How does a small protein grip a surface where positive and negative charges sit side by side, interrupted by prolines and small nonpolar patches? Charged groups are comfortable in water, so a binder that covers them has to offer something in return. That is the problem posed by this site on a CdiI immunity protein domain-containing protein from Allonocardiopsis opalescens.

The target sequence, which may be one domain of the protein: MAGPFWRKNKDASFAVLLSVVESYYHPETPPDGGAKLHRLVHRVGHEHVSSQVHDIPKFLDQLRAAIADPSQIPGDALDDAADFEDGSDEAFLARVWHDIYPGRPLPTADSGNGDSRAGPG

The starting design, a 92-residue minibinder: SEEEEEYEEAFREFPDDIIEYFPGADDEEIEVVAYTLGYRYRRFYSREIDRQMREFIDELREYIADPSKDEAQKRRARAVLRRAQELLRESQ

A model of the two together, with the target as the first chain:
């Protein structure tokens, strides 16, 4: 189950999340990967367009689920994808969230509803 | 190895995906794609992956030479081609 299973099976659990973080956060990416992902997510959201490369709505759904319960991500797949130095999956996922939504609190298991806190919070 | 074969299979699909991105992806997305190609190529390097990269370079050259492609498509293909050629030079 370890290794590249999600790279060859796009239907694998969290495959979209893993593909996006590989693309924007691997150690050989230019240092502004988080800023690029921020721009992409907000362009998709504000302009009502879709990315030709990544399913952004599905990425965000999987990101929320992973932050709420990181144990759902198989084995070391997240570290395999992005080779991050944050010290844990939780710390890395928090950084990704805050790159996209500066100042917005991390989602919890119950925060999967449609409420937004970005404006006043 | 079994793990190596899985990476080679996963890498085989990626060039075709990249070519499909050229009509619609913006230049910033293509830059990210080009660096992802390099990350996968170097991390999982094998003689088979090197062969697949050479085939991809040939496909990119044909894409750029195709008069039915517009300038944005060709610009994106050239960006990926430059990265692919750089990766091959560094692997030799």

The binder meets the target mainly through its first two helices. All structures and shifts in binding here come from computation, not experiment. Each candidate is compared with the working design, the best so far, and its changes carry forward only if it improves on that design.

## Candidate 1: E9L + E31Y

Binder E9, on helix 1, only grazes target K8, while E31, on helix 2, forms a salt bridge with target K36. The candidate is predicted to bind far worse. L9 finds no steady partner, and Y31 rests against target P30 and K36. Losing the charge pair is a plausible cause, though the two changes cannot be separated.

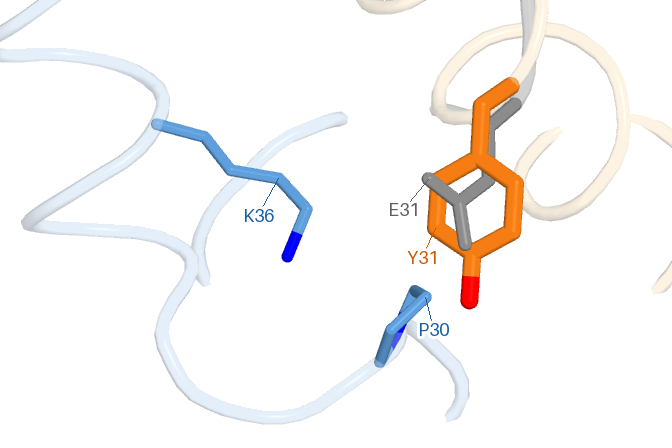
E31Y beside target P30 and K36, with the old side chain in gray, the new one in orange and target residues in blue. Throughout, dashed lines are the polar contacts of just the one model drawn; the text follows the consensus of the predictions, so the two can differ.

## Candidate 2: E6L + R43K

On helix 1, E6 touches target P4 and pairs with target K8. On helix 2, R43 holds target D80 by a salt bridge and a backbone hydrogen bond, close to the like charge of target R7. Together the changes are expected to enhance affinity, and both enter the working design.

L6 lies against the proline, a natural partner for leucine. K43 keeps arginine's contacts, and binder Y39 gains hydrogen bonds to the backbone of target D80 and A81. The smaller lysine may let that tyrosine settle in, but either change could be responsible.

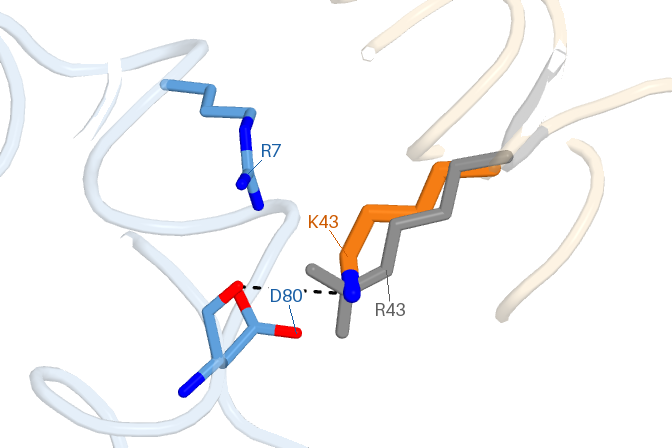
R43K with target R7 and D80.

## Candidate 3: P15L + D26S

Binder P15 sits in helix 1 with no lasting target contact, and D26, in the following loop, forms a salt bridge with target R43. This candidate is superior by the score and becomes the working design. Neither new residue holds on to the target, so contacts do not explain the gain. Removing a proline may steady the helix.

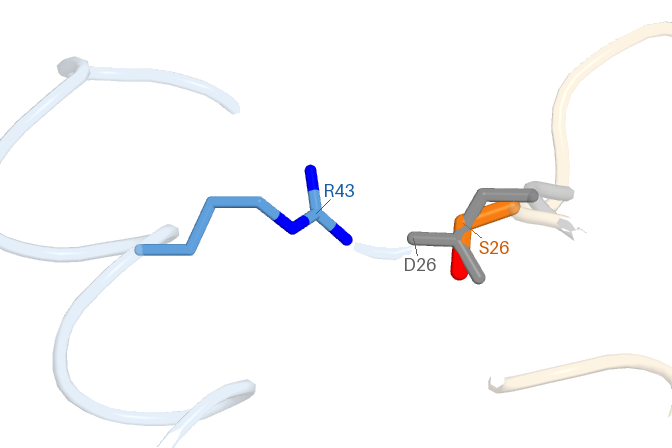
D26S near target R43.

## Candidate 4: E28N + R40K

On helix 2, binder E28 lies against target K36 and pairs with target R39. Binder R40 bridges to target E22 while leaning on target R7. The changes are expected to reduce affinity. N28 loses hold of the target, and K40 keeps the salt bridge without arginine's close packing. Either loss could matter.

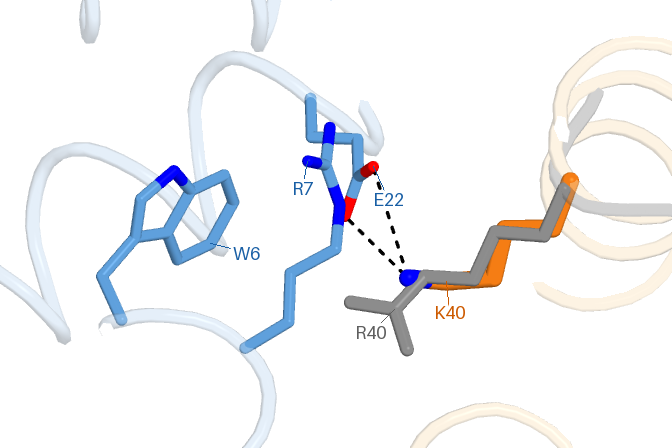
R40K among target W6, R7 and E22.

## Candidate 5: Y7R + Y21W

Both tyrosines belong to helix 1: Y7 covers target G3, P4 and R7, and Y21 meets target Q52 and V53. Predicted binding is about the same, so the working design stays. The new arginine touches only P4. W21 adds a hydrogen bond to the Q52 backbone, while binder V33 loses contact with V53. Gains and losses may cancel.

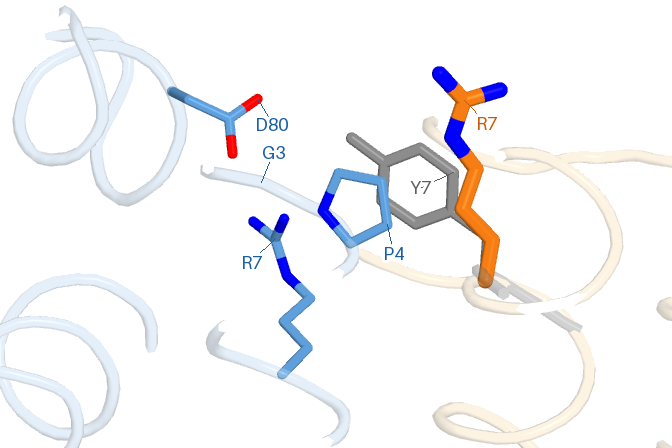
Y7R with target G3, P4, R7 and D80.

## Candidate 6: K43W + F44E

On helix 2, K43 pairs with target D80 and F44 rests against target R7. The result is inferior by the score. W43 contacts target P4 instead of D80, and E44 makes a salt bridge with R7. That new pair apparently cannot make up for losing the D80 interactions, the aromatic packing and several helix 1 contacts.

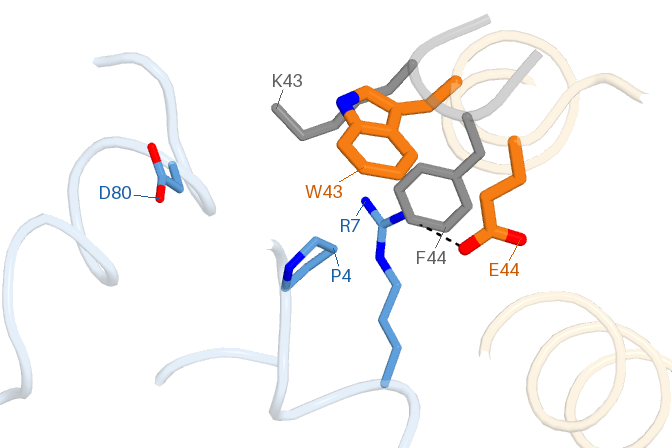
K43W + F44E with target P4, R7 and D80.

## Candidate 7: E3D + E13K

Along helix 1, E3 touches target P4 and E13 forms a salt bridge with target K8. Expected affinity is essentially unchanged. The shorter D3 hardly reaches P4, and K13 still lies along K8 despite the reversed charge. This salt bridge seems dispensable, perhaps because water screens it.

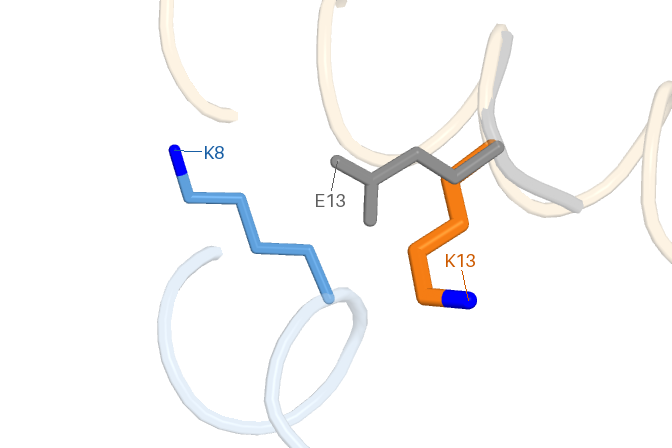
E13K next to target K8.

## Candidate 8: G38V + Y39L

Binder G38, in helix 2, just brushes target E28. Its neighbour Y39 nestles among target E22, H26, P27 and E28 and hydrogen-bonds to the backbone of target D80 and A81. This candidate is predicted to bind worse.

V38 makes no stable contact, L39 retains only E22 and H26, and the binder shifts on the target. Leucine lacks tyrosine's reach and hydroxyl, a likely cost, although added bulk at position 38 may contribute.

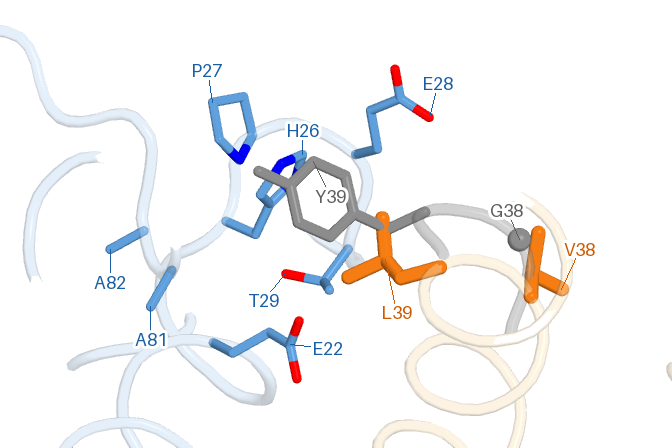
G38V + Y39L with target residues including E22, H26, P27, E28 and A81.

## Candidate 9: E28L + R40L

Leucines replace binder E28 and R40, the charged partners of target R39 and E22, respectively. The swap is expected to reduce affinity. Binder L28 still touches target K36 and binder L40 touches target E22, but both salt bridges are gone. Nonpolar contact alone appears to be a poor substitute among these charges.

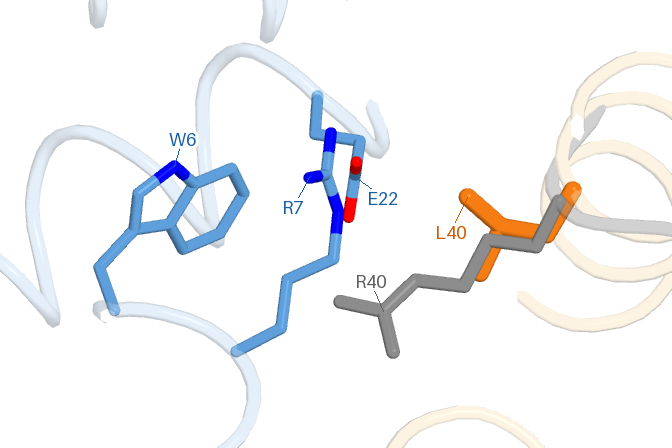
R40L beside target W6, R7 and E22.

## Candidate 10: Y7F + V32H

Binder Y7 lies over target G3, P4 and R7, while V32, on helix 2, fits against target S23 and Y24. By the score, the candidate is far inferior.

F7 makes only glancing contact. H32 hydrogen-bonds to the S23 backbone and touches target Y24, P30 and K36, but binder E29 parts from target L40 and binder T36 from S23. Since candidate 5 tolerates a more drastic change at position 7, suspicion falls on the larger, polar histidine.

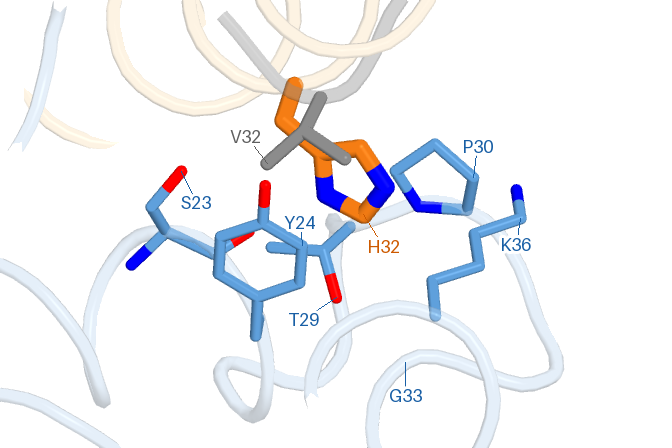
V32H with target residues including S23, Y24, P30 and K36.

## Candidate 11: Y7Q + Y21W

Glutamine replaces binder Y7 over target G3, P4 and R7, and tryptophan again replaces Y21 beside target Q52 and V53. The score is about level with the working design. Q7 only skims R7, and W21 repeats its hydrogen bond to the Q52 backbone. As in candidate 5, the ring at position 7 looks replaceable, at least alongside W21.

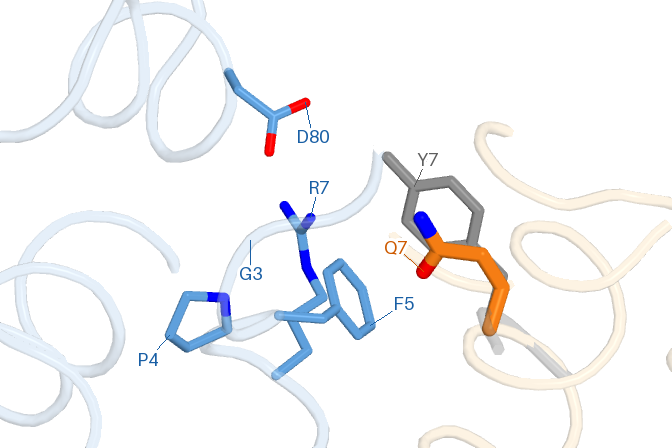
Y7Q near target G3, P4, F5, R7 and D80.

## Candidate 12: Y21Q + S26E

Binder Y21 contacts target Q52 and V53, whereas loop residue S26 has no steady partner. The pair is predicted to bind about as well as the working design. Q21 keeps only V53, and E26 restores a salt bridge to target R43. The bridge may offset the lost packing, or both may matter little.

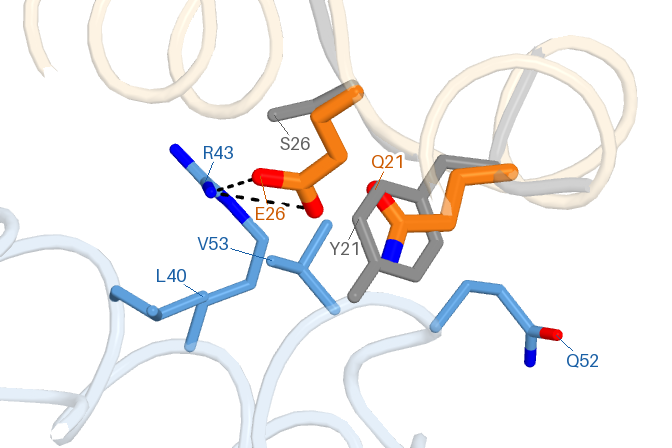
Y21Q + S26E with target L40, R43, Q52 and V53.

## Candidate 13: Y39V + R40F

Binder Y39 spans target E22, H26, P27 and E28 and reaches the backbone of target D80 and A81. Next door, R40 pairs with E22. The candidate is inferior by the score. V39 keeps just E22 and H26, while F40 touches target R7 and E22 without a salt bridge. Removing the like charge near R7 probably does not repay the lost polar bonds.

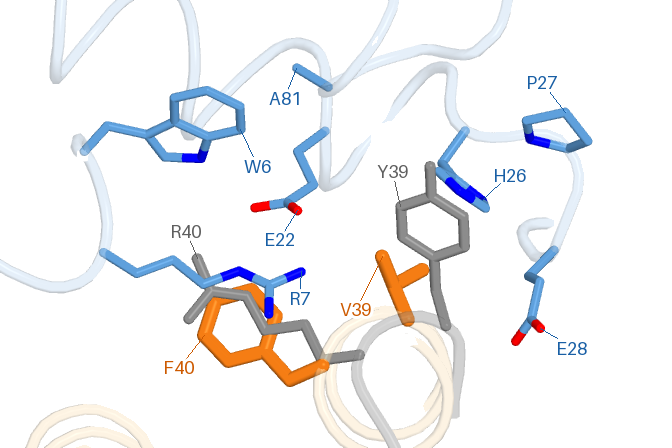
Y39V + R40F with target residues including R7, E22, H26, P27 and A81.

## Candidate 14: E31P + Y35W

Within helix 2, E31 pairs with target K36 and Y35 lies on target P30. These changes are expected to reduce affinity sharply. W35 still meets P30, but P31 loses the salt bridge and the binder moves, rearranging the contacts of helix 1. Proline may distort helix 2, and candidate 1 also suggests that the bridge is valuable.

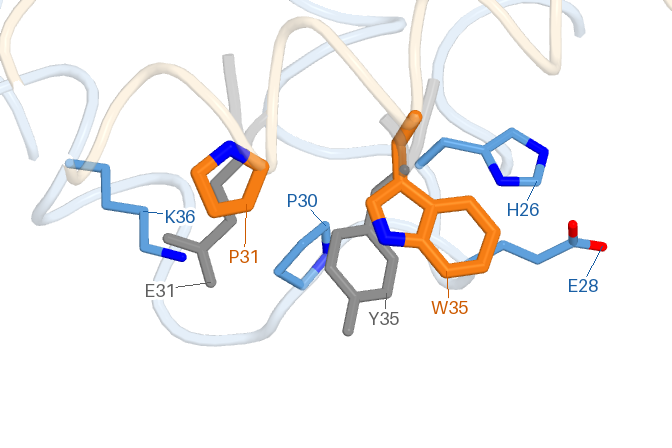
E31P + Y35W with target H26, E28, P30 and K36.

## Candidate 15: Y21W + A79V

Binder Y21 sits against target Q52 and V53, and A79, in helix 4, has no regular target contact. Predicted binding holds about steady, and neither change is kept. V79 stays out of the interface, while W21 again bonds to the Q52 backbone. This is the clearest sign so far that the extra hydrogen bond adds little.

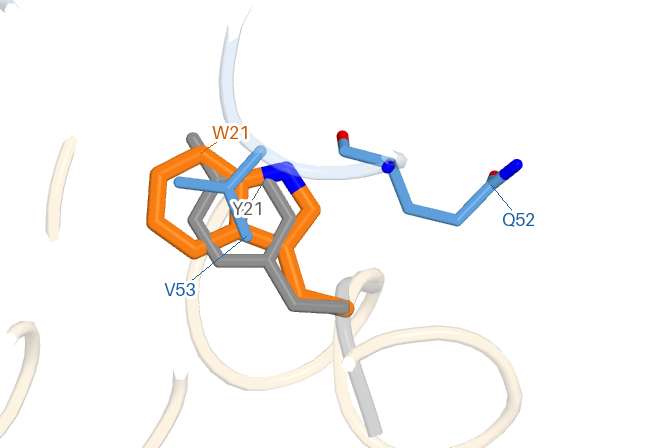
Y21W against target Q52 and V53.

## Candidate 16: E29T + R42Y

Early in helix 2, E29 touches target L40 and V53 and hydrogen-bonds to target S51. Near the other end, R42 forms a salt bridge with target E28. The candidate is predicted to bind far worse. It cannot be placed reliably on the target, so its new contacts are unknown. Loosening both ends of the helix at once is one possible explanation.

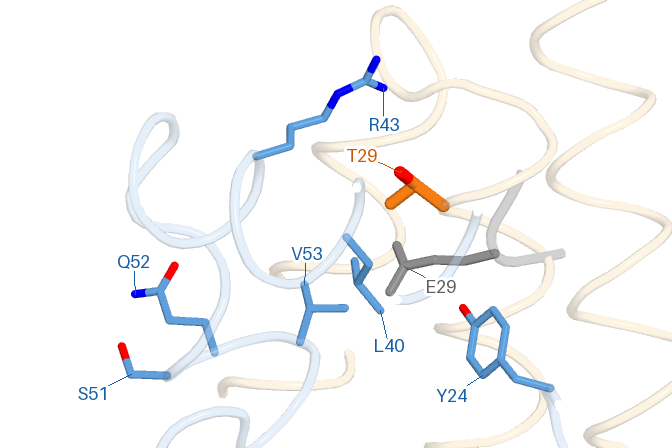
E29T with target residues including L40, R43, S51 and V53.

## Candidate 17: E9D + R40F

In the working design, binder E9 rests on target K8 and R40 pairs with target E22. This combination is much inferior by the score. D9 still touches K8, F40 gives up the salt bridge, and helix 1 loses contacts with target P4 and R7. Beyond the missing bridge, aspartate's weaker preference for helices may add to the damage.

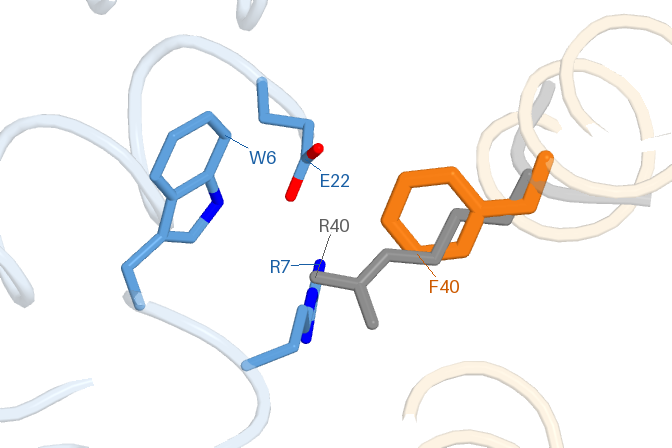
R40F among target W6, R7 and E22.

## Candidate 18: E3L + Y7N

Binder E3 touches target P4, and Y7 covers target G3, P4 and R7. Expected affinity is much the same, so the working design stands. L3 keeps the proline contact, while N7 scarcely reaches it. With no W21 to compensate, this supports the idea that position 7 is forgiving.

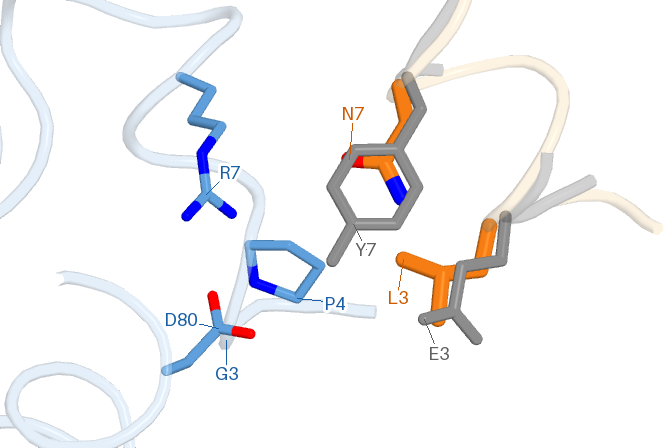
E3L + Y7N with target G3, P4, R7 and D80.

## What the target wants

The best design overall is candidate 3, which carries E6L + P15L + D26S + R43K. It is predicted to bind far better than the starting design, and its interface is modelled with confidence.

Its sequence: SEEEELYEEAFREFLDDIIEYFPGASDEEIEVVAYTLGYRYRKFYSREIDRQMREFIDELREYIADPSKDEAQKRRARAVLRRAQELLRESQ

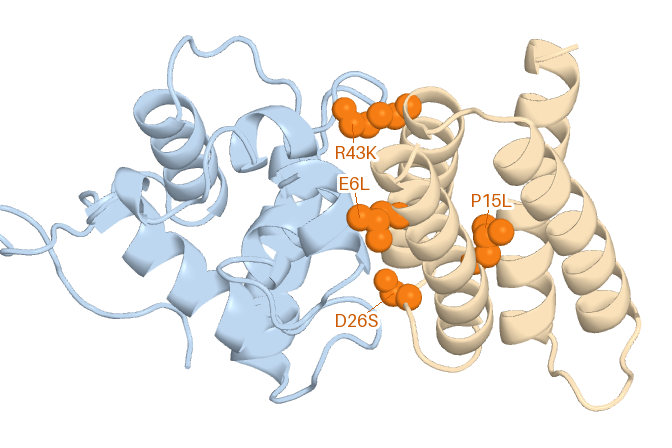
The final complex, with the target in pale blue, the binder in pale orange and the side chains that differ from the start as orange spheres.

The predictions favor a binder whose helix 2 answers the target's charges: glutamates at 28 and 31 for target R39 and K36, arginines at 40 and 42 for target E22 and E28, and lysine at 43 for target D80. They also favor keeping binder E29 against target L40, S51 and V53, a compact nonpolar residue at 32 against target S23 and Y24, and tyrosine at 39 for both packing and backbone hydrogen bonds. Because changes come in pairs, each of these preferences is an inference.

Helix 1 and the loop appear to allow more freedom. Binder L6 against target P4, L15 and S26 all belong to favored pairs, while positions 3, 7, 13 and 21 accept quite different side chains with little predicted effect. The things to avoid are proline within helix 2, a bulky polar group at 32, a shorter aliphatic residue at 39, and trading that helix's salt bridges for nonpolar contact.